Designing a nanobody against an HPr domain-containing protein

This site on an HPr domain-containing protein poses a mixed chemical problem. Its helices expose greasy side chains next to small hydroxyl groups, while a neighbouring strand offers backbone hydrogen bonds amid charged residues. A binder has to cover the nonpolar surface without leaving buried polar groups unpaired.

Target sequence: MKTVQISLNSIDKVKSFVNAISQFEFDFDLISGRYVIDAKSIMGIFSLDLSKPIDLAIHAESEVDEIMEALKPYLV

Starting nanobody: QLQLVESGGGLVQAGGSLRLSCTASGSVYPMGWFRQGPGKEREFVAYINWSGDITYYADSVKGRFTISRDNAKNTLYLQMNSLKSEDTAVYYCAAIYGGGRLRDVWGKGTRVTVSS

The predicted pose of the binder on its target:
Amino acid sequence: MKTVQISLNSIDKVKSFVNAISQFEFDFDLISGRYVIDAKSIMGIFSLDLSKPIDLAIHAESEVDEIMEALKPYLV
Amino acid sequence: QLQLVESGGGLVQAGGSLRLSCTASGSVYPMGWFRQGPGKEREFVAYINWSGDITYYADSVKGRFTISRDNAKNTLYLQMNSLKSEDTAVYYCAAIYGGGRLRDVWGKGTRVTVSS
């Protein structure tokens, strides 16, 4: 499991982020305080405080370089 | 088990108005509307947090649709004005529910048809 911080401070970023990670079959979780949500869920993302960076947990067994490249626009 | 039930769909002429409702069987926090048009993927329409002070809208509906909620009735609304044929879709109510791990809950949808 790998954890990074991302910024999703606009609706367009949320939409593009979900599209980017949905191309991978692995699980992604967003972690904010005590809450955990499926990072592929637009409703879940909107329920978080988007004014600050959010922790993303990446449960990938492979394709890590491709995942990190796709995440570059959102990394803090 | 949390359930969401949409109502208010129907046939309406272009330029017309329609109000959708969604009643939750229990307390929920954020709620939203999505829609799926013929041959299209489900798309985001509108979002509202519990207190109602944070709302988001898709660009395609901004200025025409208004999301609101009545927490005393556990009910979400979507006021749709200036309807266009491209608004034809099944409209789904969605909510976030849970304690530590938050989960999406979806309604079965209500059909809106906008005729020219």

Numbering is sequential along each chain and follows no antibody scheme. All structures and binding outcomes here are computed, not measured.

In the starting model, binder Phe34, Phe44, Tyr47, Tyr56, Ala94 and Ile96 cover a helical patch formed by target Ile11, Ile42, Met43, Gly44 and Phe46. The binder's CDR3 loop runs along the strand carrying target Tyr35, Val36 and Ile37. Each step is compared with the parent sequence, meaning the best design so far, and substitutions carry forward only where stated.

1. What does G32Y + G100L + L102K do to the starting nanobody? Prediction: It is a far poorer predicted binder. In the parent, binder Gly32 grazes target Met43, Gly100 and Leu102 pair their backbones with target Val36, and Leu102 lies against target Tyr35 and Ile37. The variant cannot be placed reliably on the target. Added bulk or a charge on nonpolar surface could be responsible, but the effects cannot be separated.

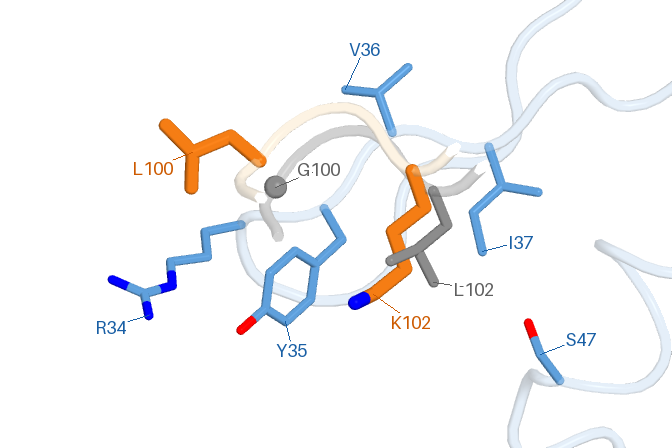
L102K and G100L near target Tyr35, Val36 and Ile37, with old side chains gray, new ones orange and target residues blue. Here and below, any dashes link polar atoms that lie close in one sampled model; the discussion ignores those that don't recur across predictions.

2. How does A94F fare? Prediction: It is predicted to destabilize the complex severely. The methyl group of binder Ala94 rests against target Met43, and with phenylalanine there no dependable binding arrangement emerges. The likely reason is that the space beside the methionine cannot hold an aromatic ring.

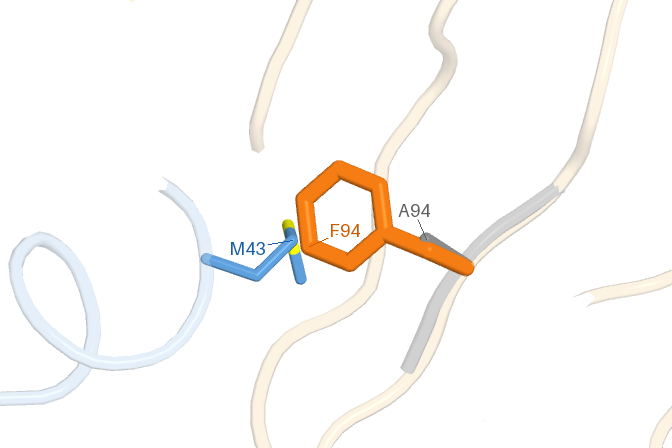
A94F beside target Met43, with the variant laid onto the parent's pose.

3. What follows from G99E, in CDR3? Prediction: The variant outperforms the parent sequence in silico and replaces it. Binder Gly99 only brushes target Tyr35, while Glu99 lightly touches target Arg34 as well. A carboxylate near arginine may be electrostatically favorable, and replacing glycine may steady the loop, but these faint contacts do not establish a cause.

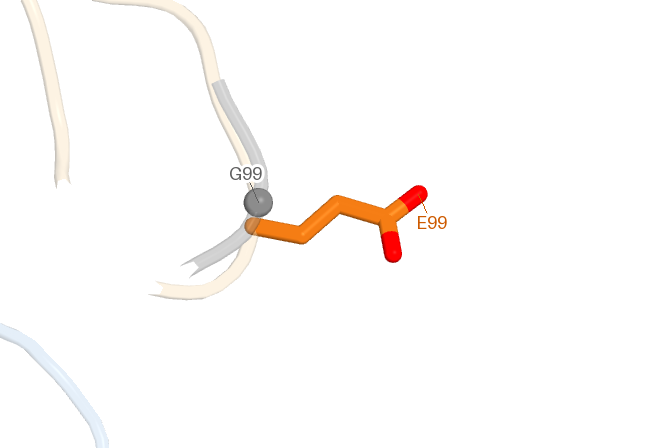
G99E, with no target residue close enough to be drawn.

4. What is the effect of P30Y, in CDR1? Prediction: It is predicted to be highly damaging. Both proline and tyrosine lean on target Ser47. Elsewhere, binder Tyr56 loses target Phe46, while binder Phe44 gains target Ile11 and binder Ile96 gains target Ser47. This reshuffling suggests that the large ring shifts the nanobody's seating on the helices.

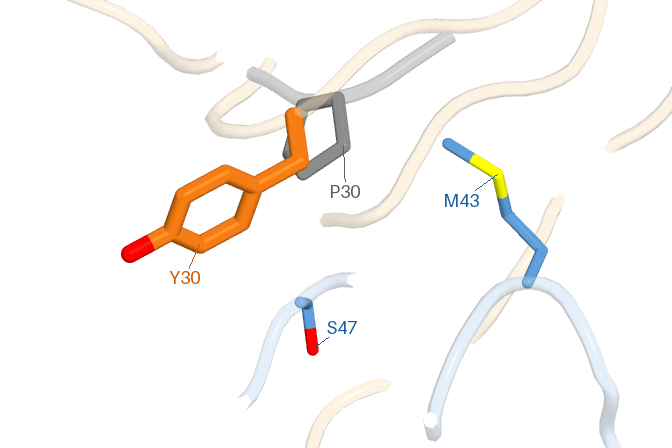
P30Y beside target Met43 and Ser47.

5. How does L102F compare with the parent sequence? Prediction: It underperforms by a wide margin in silico. Binder Phe102 still meets target Tyr35 and Ile37 but lacks leucine's backbone hydrogen bond to target Val36. Binder Pro30 and Ala94 also lose target Ser47 and Met43, respectively. Hydrophobicity alone seems insufficient here, with shape mattering too.

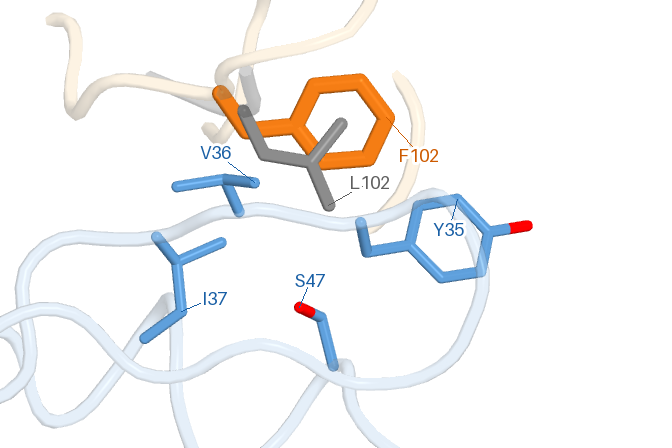
L102F among target Tyr35, Val36, Ile37 and Ser47.

6. What happens with A94V + G100N + L102I? Prediction: The set is predicted to diminish binding. Binder Val94 keeps the contact with target Met43, Asn100 and Ile102 keep the backbone bonds to target Val36, and Ile102 still covers target Tyr35 and Ile37. However, binder Ile96 parts from target Gly44. The beta-branched replacements may subtly alter the fit, though no one substitution can be blamed.

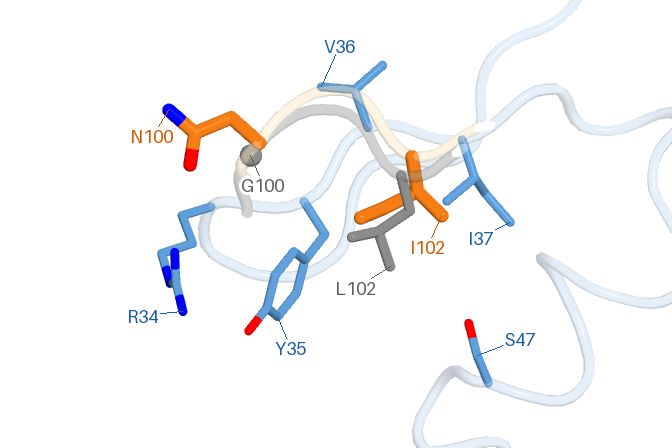
L102I and G100N along target Arg34, Tyr35, Val36 and Ile37.

7. Where does Y56V + A94F + I96N leave the design? Prediction: It becomes a much poorer predicted binder. In the parent, binder Tyr56 covers target Ile11 and Phe46, Ala94 meets target Met43, and Ile96 meets target Met43 and Gly44. The variant has no trustworthy placement. A94F alone has that effect in step 2, so little can be learned about the other two substitutions.

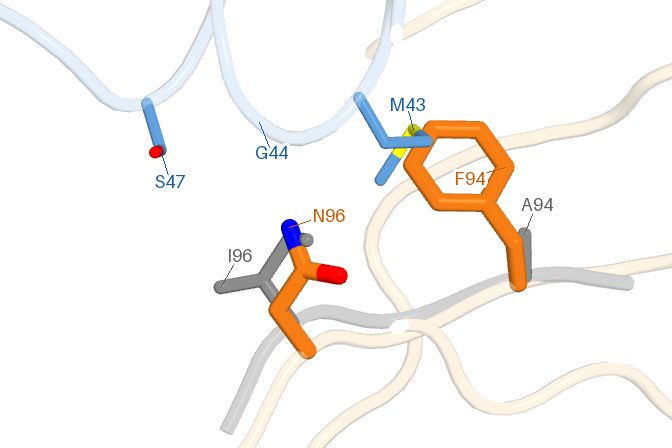
I96N and A94F near target Met43, Gly44 and Ser47, with the variant superposed on the parent's pose.

8. What does Y29G + P30S + D104E bring? Prediction: It is predicted to boost binding greatly, and all three substitutions join the parent sequence. Binder Ser30 forms a hydrogen bond to target Ser47, where proline offers only surface contact. Binder position 29 has no persistent target contact before or after, and Glu104 keeps aspartate's hydrogen bond to target Ser41. Giving the target serine a polar partner is a plausible source of the gain, but it is not isolated.

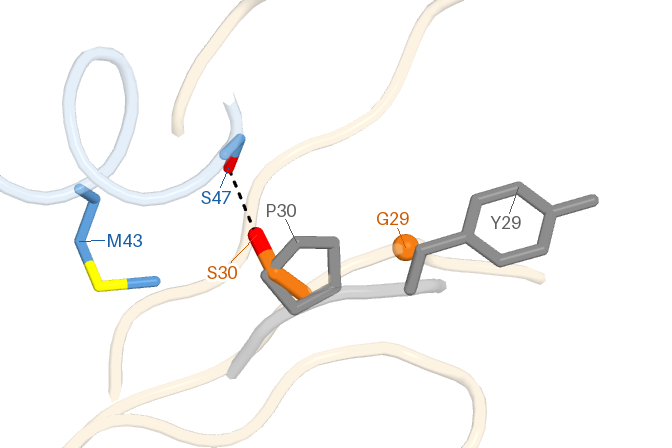
P30S and Y29G near target Met43 and Ser47.

9. How does the complex respond to Y56V + R101Q + L102Y? Prediction: The combination is predicted to destabilize it strongly. Binder Val56 still reaches target Ile11 and Phe46, but neutral Gln101 gives up arginine's salt bridge to target Asp29 and only skims target Val36. Binder Tyr102 adds contact with target Ser47 yet loses its backbone bond to target Val36, and binder Ile96 loses target Gly44. Any of these losses could contribute.

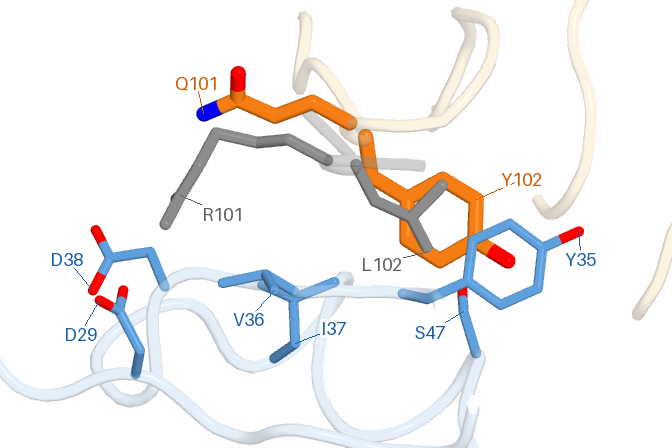
L102Y and R101Q with target Asp29, Tyr35, Val36, Ile37 and Ser47.

10. What comes of E99P? Prediction: It underperforms the parent sequence in silico. In the current parent, the backbone of binder Glu99 hydrogen-bonds to target Arg34, whereas Pro99 makes no lasting target contact. Proline restricts the backbone and removes the negative charge, and either change could draw the loop away from the arginine.

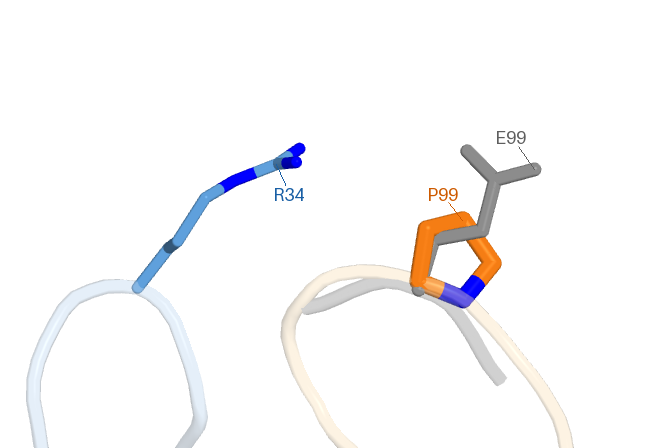
E99P beside target Arg34.

11. What does the reversion E104D do? Prediction: It is predicted to be tolerated, with essentially no change, and the parent keeps Glu104. Both acids hydrogen-bond to target Ser41, so their difference in length seems unimportant. By inference, the gain in step 8 comes mainly from Y29G, P30S or both.

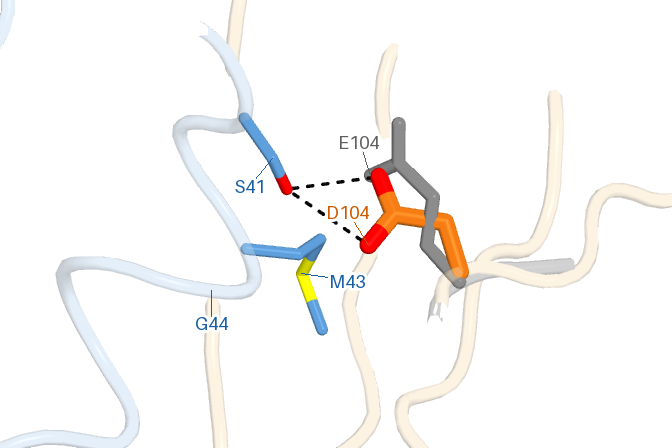
E104D near target Ser41, Met43 and Gly44.

12. How does E99V + R101V + L102F perform? Prediction: This is a far poorer predicted binder. Binder Val99 loses the hydrogen bond to target Arg34, and Val101 trades the salt bridge with target Asp29 for a glancing touch on target Val36. Binder Phe102 retains leucine's contacts, this time including the backbone bond, and adds target Ser47. The lost polar links probably matter, although L102F is also costly alone.

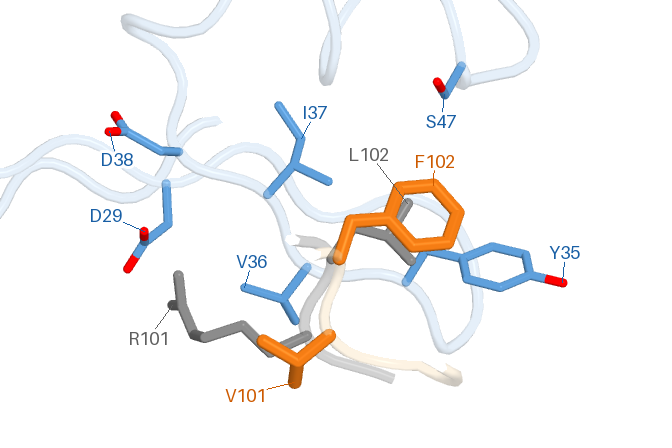
L102F and R101V with target Asp29, Tyr35, Val36, Ile37 and Ser47.

13. What results from M31K + G100E + E104D? Prediction: Binding is predicted to diminish sharply. The contacts do not explain it: binder position 31 still grazes target Met43, position 100 still pairs with target Val36, and position 104 still bonds to target Ser41. Since E104D is neutral alone, suspicion falls on the new charges or the loss of glycine's flexibility.

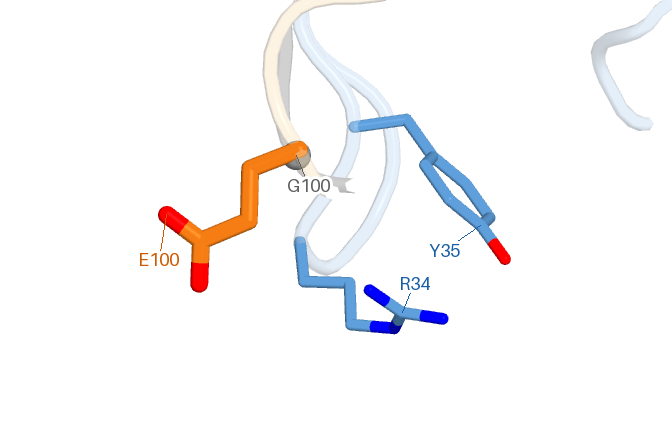
G100E beside target Arg34 and Tyr35.

14. What about M31Y by itself? Prediction: It is predicted to be damaging. Methionine and tyrosine at binder position 31 both make only marginal contact with target Met43, so the interface gives no clear reason. The binder's methionine may instead help support its own loop.

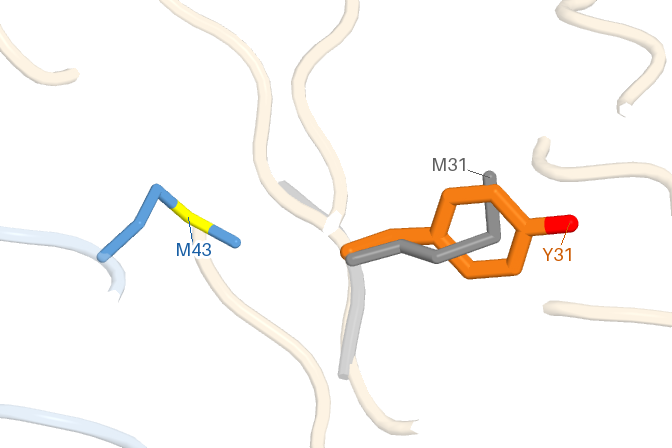
M31Y near target Met43.

15. How does E99G + R103K + E104K turn out? Prediction: It underperforms heavily in silico. Binder Gly99 loses the hydrogen bond to target Arg34, and position 103 stays without a regular partner. Binder Lys104 still bonds to target Ser41 and also lies against target Met43. Undoing step 3 probably contributes, and the more positive loop may suit the site less well despite the added contact.

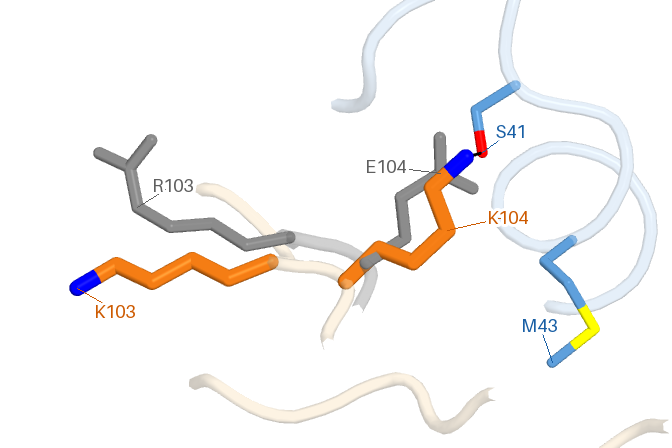
E104K and R103K with target Ser41 and Met43.

16. What is the consequence of Y56D? Prediction: The substitution is predicted to destabilize the complex greatly. Binder Tyr56 covers target Ile11 and Phe46, whereas Asp56 scarcely reaches the isoleucine. New contacts from binder Phe44 to target Ile11 and binder Ile96 to target Ser47 do not compensate. A short, charged side chain appears ill suited to this greasy surface.

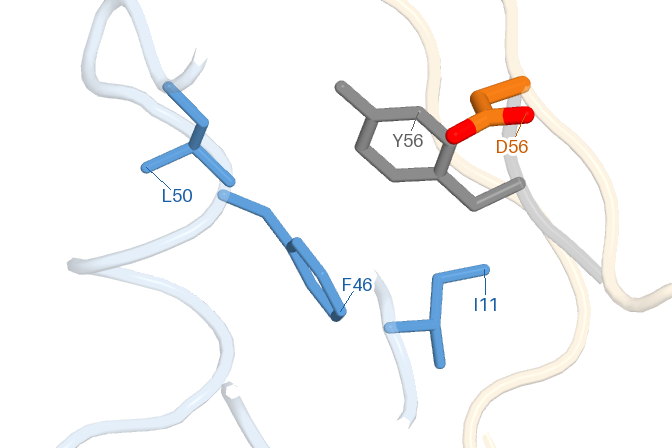
Y56D with target Ile11, Phe46 and Leu50.

17. What does I96Y + E99Q + E104L yield? Prediction: The result is a much poorer predicted binder. In the parent, binder Ile96 fits against target Met43 and Gly44, while Glu99 and Glu104 hydrogen-bond to target Arg34 and Ser41. No reliable complex is obtained for the variant. Tyrosine may crowd the helix, and leucine's side chain cannot hydrogen-bond, but neither effect is isolated.

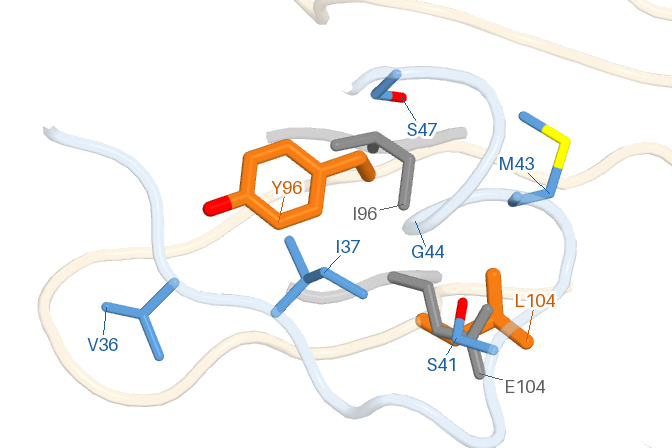
I96Y and E104L near target Ser41, Met43 and Gly44, with the variant overlaid on the parent's pose.

18. How does R103Y affect the design? Prediction: It performs about level with the parent sequence in silico and is not adopted. Neither arginine nor tyrosine at binder position 103 engages the target consistently, which probably explains why such different chemistry is tolerated.

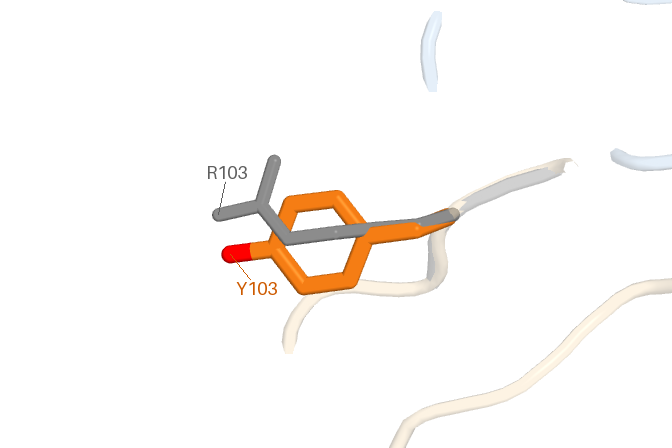
R103Y, with no target residue near enough to be shown.

19. What is the outcome of G100T + L102K + E104Q? Prediction: The trio is predicted to be very damaging. Both backbone bonds to target Val36 persist, and binder Lys102 lies on target Tyr35 and Ile37 as leucine does. Binder Gln104 keeps target Ser41 and adds target Met43, and binder Arg101 gains target Val36, but binder Ser30 loses its hydrogen bond to target Ser47. That loss and a charge against nonpolar surface are both plausible costs.

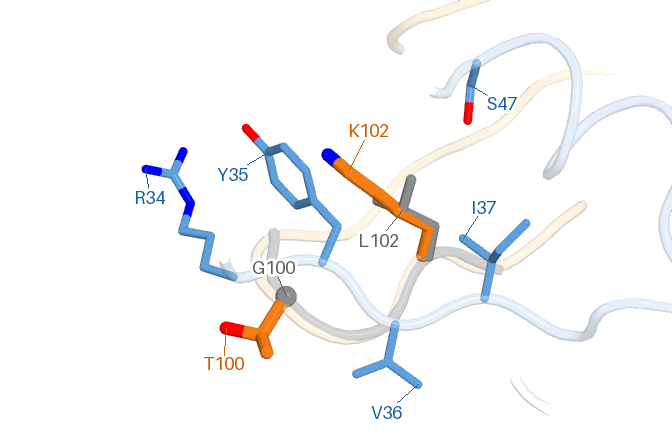
L102K and G100T with target Tyr35, Val36, Ile37 and Ser47.

The best design overall comes from step 8 and carries Y29G + P30S + G99E + D104E. It is a far better predicted binder than the starting nanobody, and its interface is modelled with confidence.

Final sequence: QLQLVESGGGLVQAGGSLRLSCTASGSVGSMGWFRQGPGKEREFVAYINWSGDITYYADSVKGRFTISRDNAKNTLYLQMNSLKSEDTAVYYCAAIYGEGRLREVWGKGTRVTVSS

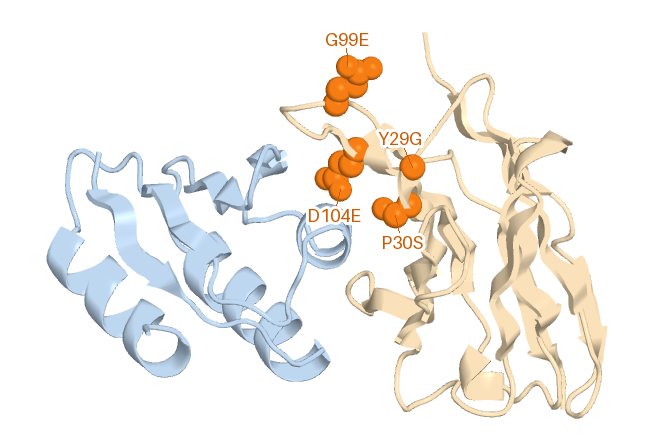
The whole final complex, with the target pale blue, the binder pale orange and the side chains that differ from the start as orange spheres.

On the target's helices, the predictions favor a closely fitted nonpolar cover. Binder Phe34, Phe44 and Tyr47, never varied here, lie over target Ile42, Met43 and Phe46, and tyrosine suits binder position 56 far better than aspartate. Beside target Met43, the favored design has small Ala94 and aliphatic Ile96.

Along the strand, the predictions favor binder Gly100 and Leu102 pairing with the backbone of target Val36, with leucine fitting against target Tyr35 and Ile37. Polar partners complete the interface: binder Ser30 for target Ser47, Glu99 for target Arg34, Arg101 for target Asp29, and either acid at binder position 104 for target Ser41. Support for binder Ser30, Ile96, Gly100 and Arg101 comes only from contacts and combined substitutions.

The binder changes to avoid, according to the predictions, are aromatic rings at positions 30, 31, 94 and 102, aspartate at 56, proline at 99 and, less certainly, lysine at 102.